Changing the interface of a minibinder against a DUF2750 protein

The target was a DUF2750 domain-containing protein from Bacillales, possibly just one domain of it: MKIQKKLPKYKLQPLRIPSGWETSYNSLTELDPELLNKDDYDKWLNFTEDLLQIKNSKKNILLDVGWYPEADPEGVYGLDVVEDFNWENPVTSFETKQKGELIEKIELLMWQLS

The starting design was a helical minibinder of 77 residues: MKNMFESYEELFGEPIQILKDNPEGQELINEFNSIMKQLKEMKKDPKSKVDDEVHELKSRIRIVGLSLLELAEKAQQ

Modelled complex:
């Protein structure tokens, strides 16, 4: 084991992003929470409330993805669809522990809300 | 005085206990707590979700957290 002075080298999760959408923040890695052990402490540091933000500027829509509670192995991915920065009243909310289900939902919503 | 990273206490408790008397470890814990305090204040504003400074602080805190875990593992050797 060696000391590291930089963020872990995990690849970002590939996403199919249709025209009209762009990422404004992306730290959603390929790490799968269902494949981690509770004591994989260094890997759980990658599971924050701020994982992925994708926006459609013409429609003023933001998809906001995070893991809740932060770094908690018992947490879940949360996905909110936010219009006009109305974070208190998202038009759609979705939760899952399954990365595959999360990715499918993100991509479906971008197509549906295009 | 309570540790400012209590929200991460379950994550860090066992792995970094060895650092309680380690000056470098305590300095990293202080930095972690300082960043957490800043983030808690900034995240009171819902627009913080798209704030580049918040995202940068989140990157910094992950680096500090990783440094703490690596120092703790080295100290166990």
């Amino acid at each position: 084991m060696k000391i590291q002075k930089k963020l872990p080298k995990y690849k970002l999760q590939p996403l199919r992003i249709p025209s009209g959408w762009e990422t404004s923040y992306n730290s959603l890695t390929e790490l799968d929470p269902e494949l981690l052990n509770k004591d994989d402490y260094d890997k759980w540091l990658n599971f924050t409330e701020d994982l992925l933000q994708i926006k459609n500027s013409k429609k003023n829509i933001l998809l906001d993805v995070g893991w809740y509670p932060e770094a908690d192995p018992e947490g879940v991915y949360g996905l909110d669809v936010v219009e006009d920065f109305n974070w208190e009243n998202p038009v759609t909310s979705f939760e899952t522990k399954q990365k595959g289900e999360l990715i499918e939902k993100i991509e479906l919503l971008m197509w549906q809300l295009s | 005085m309570k540790n400012m990273f209590e929200s991460y206490e379950e994550l860090f408790g066992e792995p970094i206990q060895i650092l309680k008397d380690n000056p470098e470890g305590q300095e990293l814990i202080n930095e972690f707590n300082s960043i957490m305090k800043q983030l808690k204040e900034m995240k009171k504003d819902p627009k913080s979700k798209v704030d580049d400074e918040v995202h940068e602080l989140k990157s910094r805190i992950r680096i500090v957290g990783l440094s703490l875990l690596e120092l703790a593992e080295k100290a166990q050797q």

All structures and binding effects described here were computed, and none was measured. Residues belong to the binder unless marked as the target's.

In the starting model, helix 1 laid L11 and P15 against target Y41 and F12 against target L45, while Y8 hydrogen-bonded to target E70. K43 in helix 2 paired with target E49 and D50. In helix 3, K49 formed salt bridges with target D50 and D64 and joined P46 and V50 around target W87. Helix 4 set H55 against target Y25, paired K58 with target D50 and E70, and added packing through R62, L66 and L69. This design was the first baseline, the best design so far, from which each mutant was made.

1. With E10N and E70P, the binder's predicted hold on the target was essentially unchanged. In helix 1, E10 had sat near the like-charged target D72, and in helix 4, E70 had grazed target I3. Neither replacement made a lasting contact. Removing a possible repulsion brought no net benefit in this pairing, and the baseline stayed.

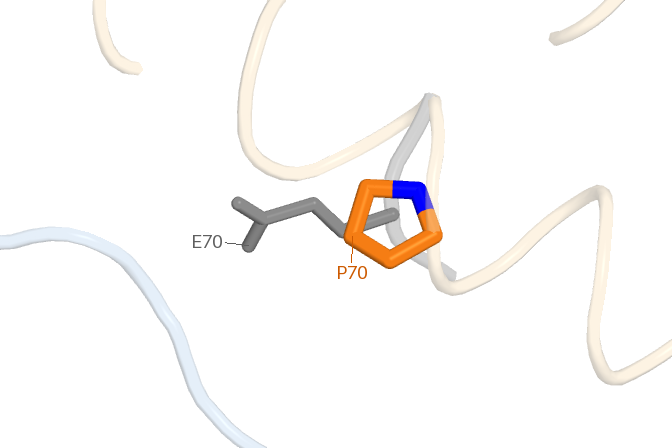
Binder E70P is shown with the old binder laid onto the new pose, the old side chain gray and the new orange; target residues, blue in close-ups, are too distant to appear. Each close-up shows one of several predicted models, with close polar atoms joined by dashes; only those that persist from model to model count as bonds in the text.

2. The H55W form was predicted to perform on a par with the baseline. Tryptophan in helix 4 lay against target Y25 and D50, as histidine had, while P46 lost contact with target W87. The larger ring seemed to fit but found no new partner, and it was not kept.

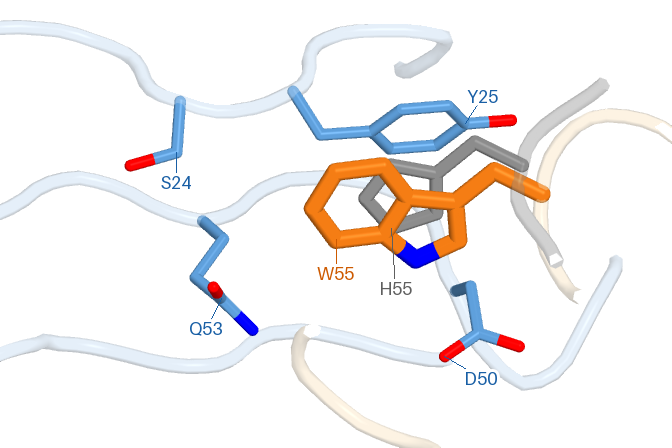
Binder H55W is shown with target S24, Y25, D50 and Q53.

3. The F12N mutant's affinity was estimated to be lower than the baseline's. F12 in helix 1 had rested on target L45, and with asparagine the binder could not be placed reliably. A small polar amide was probably a poor substitute for a ring beside leucine. F12 stayed.

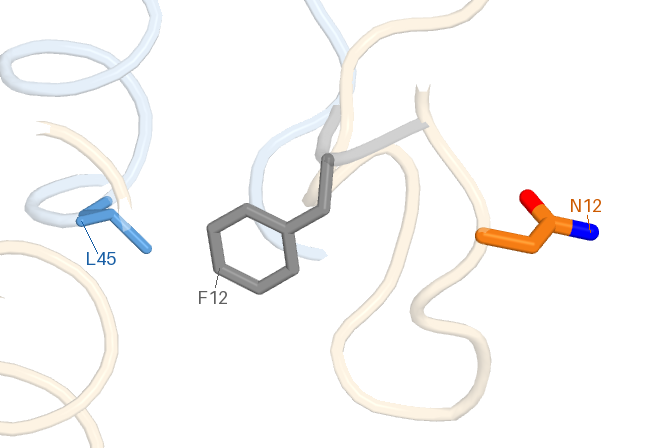
Binder F12N is shown with target L45, the mutant laid onto the earlier pose.

4. F5L and N30Q were evaluated together, and the predicted effect on binding was neutral. These positions, in helices 1 and 2, had no stable target contact before or after. Elsewhere, R62 gained a hydrogen bond to the backbone of target L45, while P15 and L69 left target Y41. Such shifts may have cancelled out, and neither change was kept.

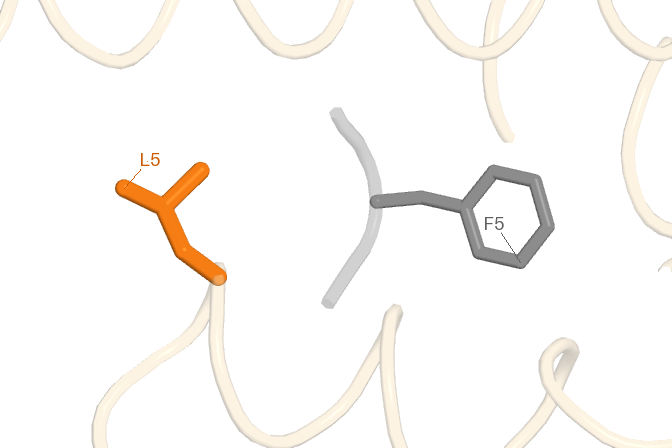
Binder F5L is shown with the old binder laid onto the new pose and no target residue near enough to draw.

5. If Y8L, E14Q, E70N and E73W were made, recognition of the target was expected to continue much as before. Leucine gave up Y8's hydrogen bond to target E70 and its contact with target A71. The other new residues, in helices 1 and 4, did not engage the target. The tyrosine thus appeared dispensable in this setting, and the baseline stood.

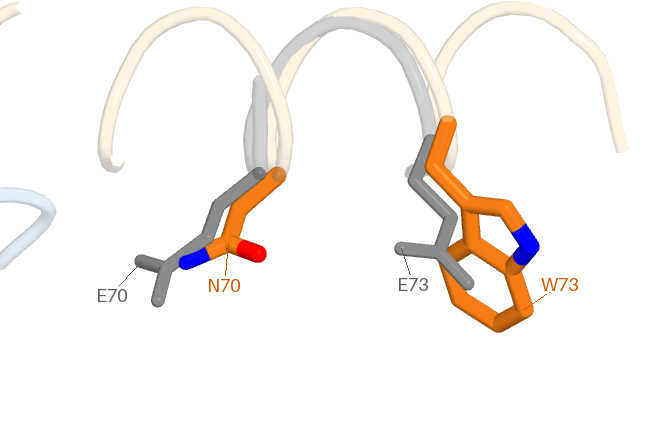
Binder E70N and E73W are shown with the old binder laid onto the new pose and no target residue within drawing range.

6. With S67T and E70H, the modelled hold on the target stayed about the same. In helix 4, threonine, a methyl group larger than serine, made a new contact with target I3. Position 70 merely went from brushing target I3 to brushing target K5. The added packing apparently counted for little, and both changes were dropped.

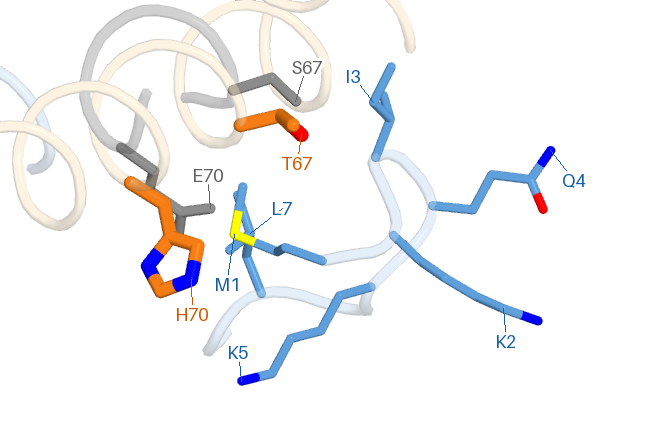
Binder E70H and S67T are shown with target M1, K2, I3, Q4, K5 and L7.

7. The form carrying P15G, K47V, H55W and I63V was predicted to perform about as well as the baseline. Glycine lost proline's contact with target Y41, and V47 lost lysine's faint touch on target W87. W55 again kept histidine's partners. V63 settled against target L7, which isoleucine had only skimmed. Small gains and losses may have balanced, and nothing was carried forward.

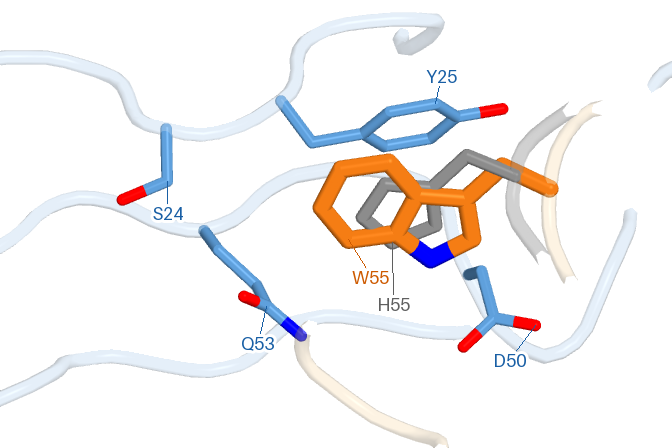
Binder H55W is shown beside target S24, Y25, D50 and Q53.

8. The affinity of the mutant with Y8F, K49L, L69F and E73S was estimated to be below the baseline's. No dependable bound arrangement emerged. Leucine could not reproduce K49's salt bridges to target D50 and D64 or its side-chain hydrogen bonds, a plausible cause. However, F8 also lacked tyrosine's hydroxyl, and F69 replaced a leucine lying on target Y41 and D42, so blame could not be assigned. E73 had had no regular partner. The mutant was discarded.

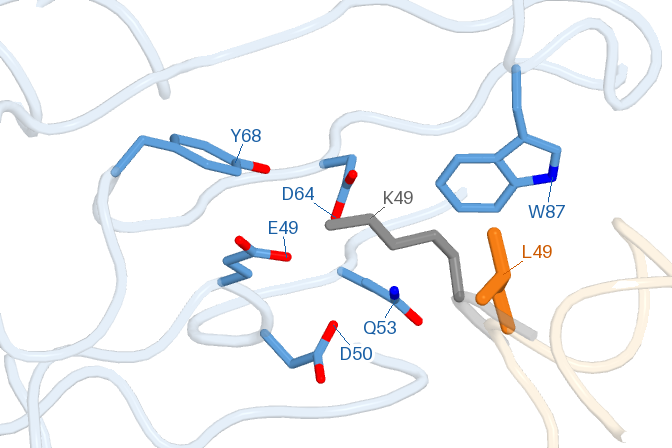
Binder K49L is shown with target E49, D50, Q53, D64, Y68 and W87.

9. S7V and V50I were assessed for their effect on binding, and the prediction was favorable. In helix 3, valine had touched target W87, whereas the longer isoleucine reached target F85 as well. In helix 1, V7 lightly met target P69, E70 and A71, where serine had made no lasting contact. Fuller coverage of the aromatic pair probably helped, although neither change was tested alone. Both entered the baseline.

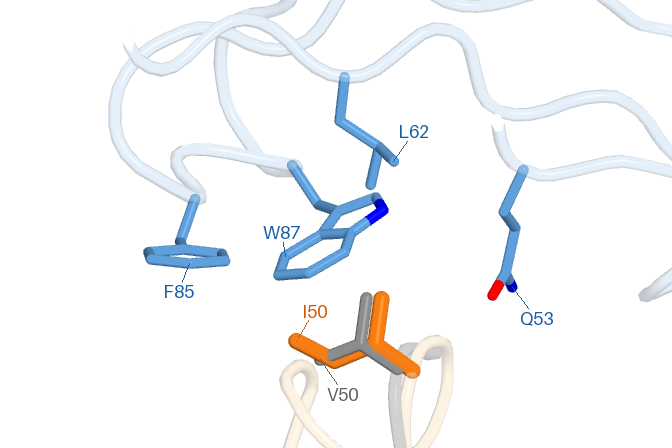
Binder V50I is shown with target Q53, L62, F85 and W87.

10. If Y8K and E24W were made, recognition was expected to deteriorate sharply. Y8 had hydrogen-bonded to target E70, and E24 in helix 2 had leaned on target M1. The mutant had no convincing placement. Since leucine had been tolerated at position 8 in the earlier baseline, lysine's charge or the bulk of W24 may have mattered more than losing tyrosine. Neither was kept.

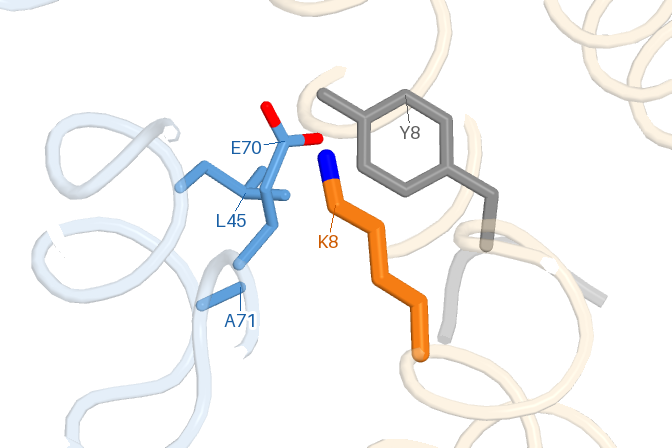
Binder Y8K is shown with target L45, E70 and A71.

11. With K49H and I50K, the predicted hold loosened greatly. The binder's position became uncertain. Histidine, shorter than lysine and mostly uncharged, probably could not sustain the salt bridges to target D50 and D64, while K50 brought a charge where isoleucine had covered target F85 and W87. Either change could have been responsible, and the baseline remained.

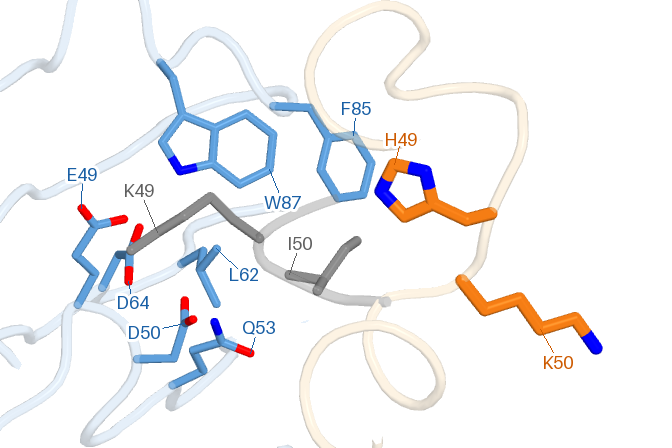
Binder K49H and I50K are laid onto the earlier pose, with target E49, D50, Q53, L62, D64, F85 and W87.

12. The form with V7L, I50V, K58R and L71F was predicted to perform far worse than the baseline. V50 lost target F85 and only grazed target W87, and Y8 lost its hydrogen bond to target E70. Yet L7 packed against target A71, and R58 kept lysine's salt bridges while adding one to target E49. Position 71 stayed out of contact. Weaker aromatic packing may have contributed, and the extra salt bridge did not rescue the combination, which was set aside.

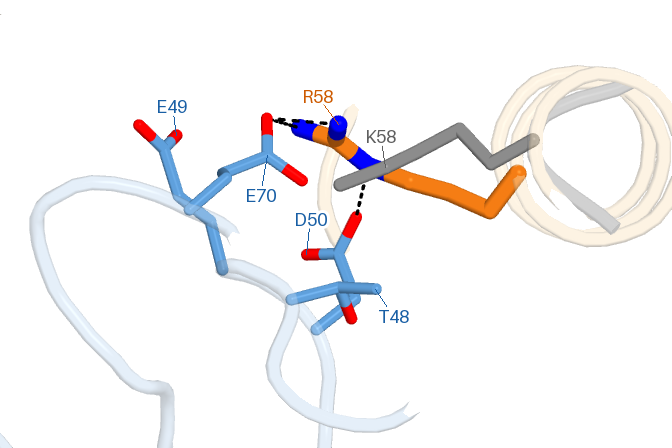
Binder K58R is shown with target T48, E49, D50 and E70.

13. The I63N mutant's affinity was estimated to be higher than the baseline's. Isoleucine in helix 4 had lain against target K5 and L7. Asparagine touched target K5 and K6 and hydrogen-bonded to the backbone of target L7. Its amide likely suited this loop by satisfying a backbone group, which neither isoleucine nor the earlier valine could do with its side chain. N63 joined the baseline.

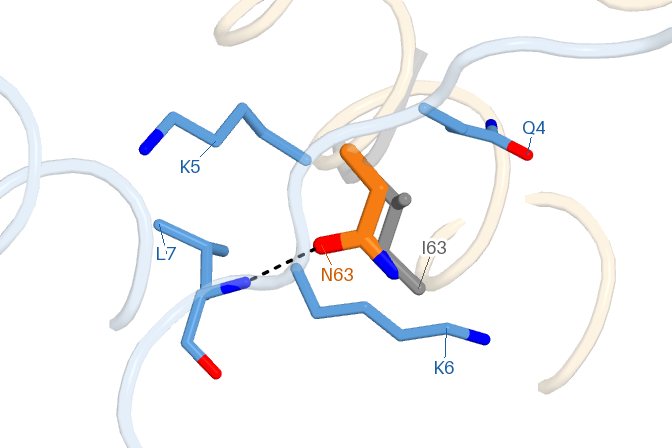
Binder I63N is shown with target Q4, K5, K6 and L7.

14. K47M and L69H were evaluated together, and the computed effect on binding was favorable. In helix 3, lysine had only skimmed target F85 and W87, whereas methionine nestled against target F85. Position 69 had no persistent contact either way. A flexible nonpolar chain beside the aromatic patch was the likelier explanation, though it was not isolated. Both changes were carried forward.

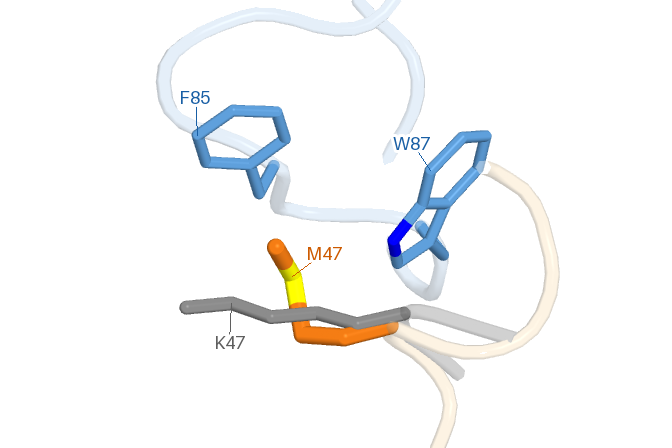
Binder K47M is shown with target F85 and W87.

15. If M1R, M4F, L11K and E73I were made, recognition was expected to improve. At the N-terminus, arginine kept methionine's contact with target Y68, lost target P69 and added a salt bridge to target E95. F4 still lay on target E70 and gained a backbone hydrogen bond to target E49. K11 rested on target Y41, whereas leucine had by then only brushed target L45 and A71. Position 73 remained unengaged. The new polar links may have helped, but credit belonged to the set, which became the baseline.

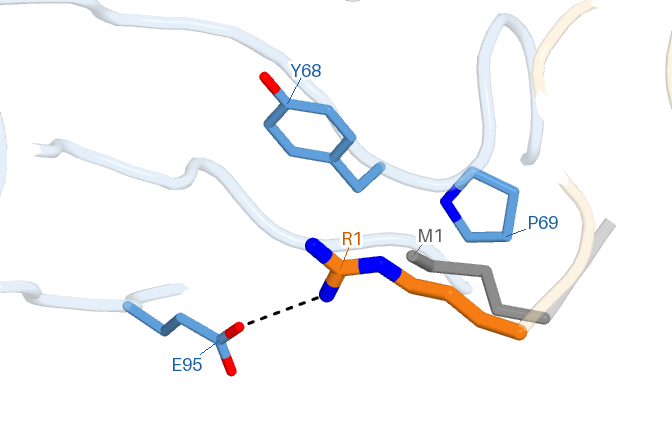
Binder M1R is shown with target Y68, P69 and E95.

16. With R1K and P46K, the modelled hold weakened greatly. K1 kept the positive charge but lost both target Y68 and E95, suggesting that arginine's reach and flat guanidinium group mattered. In helix 3, K46 packed against target W87, which proline had scarcely touched, but I50 lost target F85. Either disturbance could explain the drop, and neither change was kept.

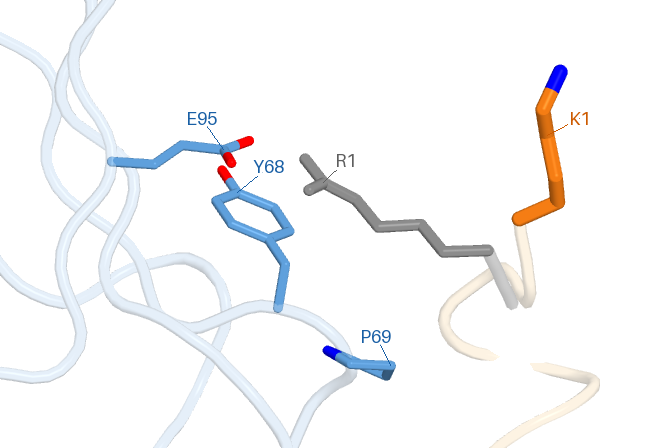
Binder R1K is shown with target Y68, P69 and E95.

The best design was mutant 15, predicted to bind far better than the start, with a confidently modelled interface. It carried M1R, M4F, S7V, L11K, K47M, V50I, I63N, L69H and E73I.

Its sequence was: RKNFFEVYEEKFGEPIQILKDNPEGQELINEFNSIMKQLKEMKKDPMSKIDDEVHELKSRIRNVGLSLHELAIKAQQ

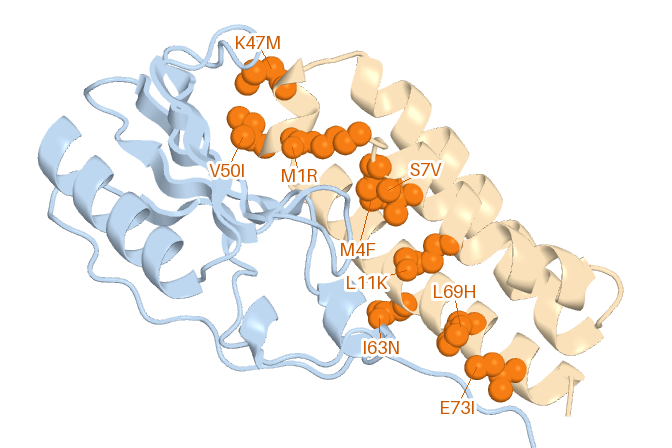
The whole final complex is shown with the target pale blue, the binder pale orange and the side chains that differ from the start as orange spheres.

The predictions favored a binder that covered target F85 and W87 with nonpolar side chains, here M47 and I50, and met the acidic target D50, D64 and E70 with the positive K49, K58 and R62. They favored asparagine at position 63 for bonding to the target's loop backbone, the only gain traced to a single change. Arginine at position 1, reaching target Y68 and E95, also appeared preferable. The predictions argued against a small polar residue at position 12 and, less directly because changes came in groups, against replacing K49, shortening or charging position 50, and placing lysine at positions 1, 8 or 46. A larger ring at position 55 offered no predicted advantage.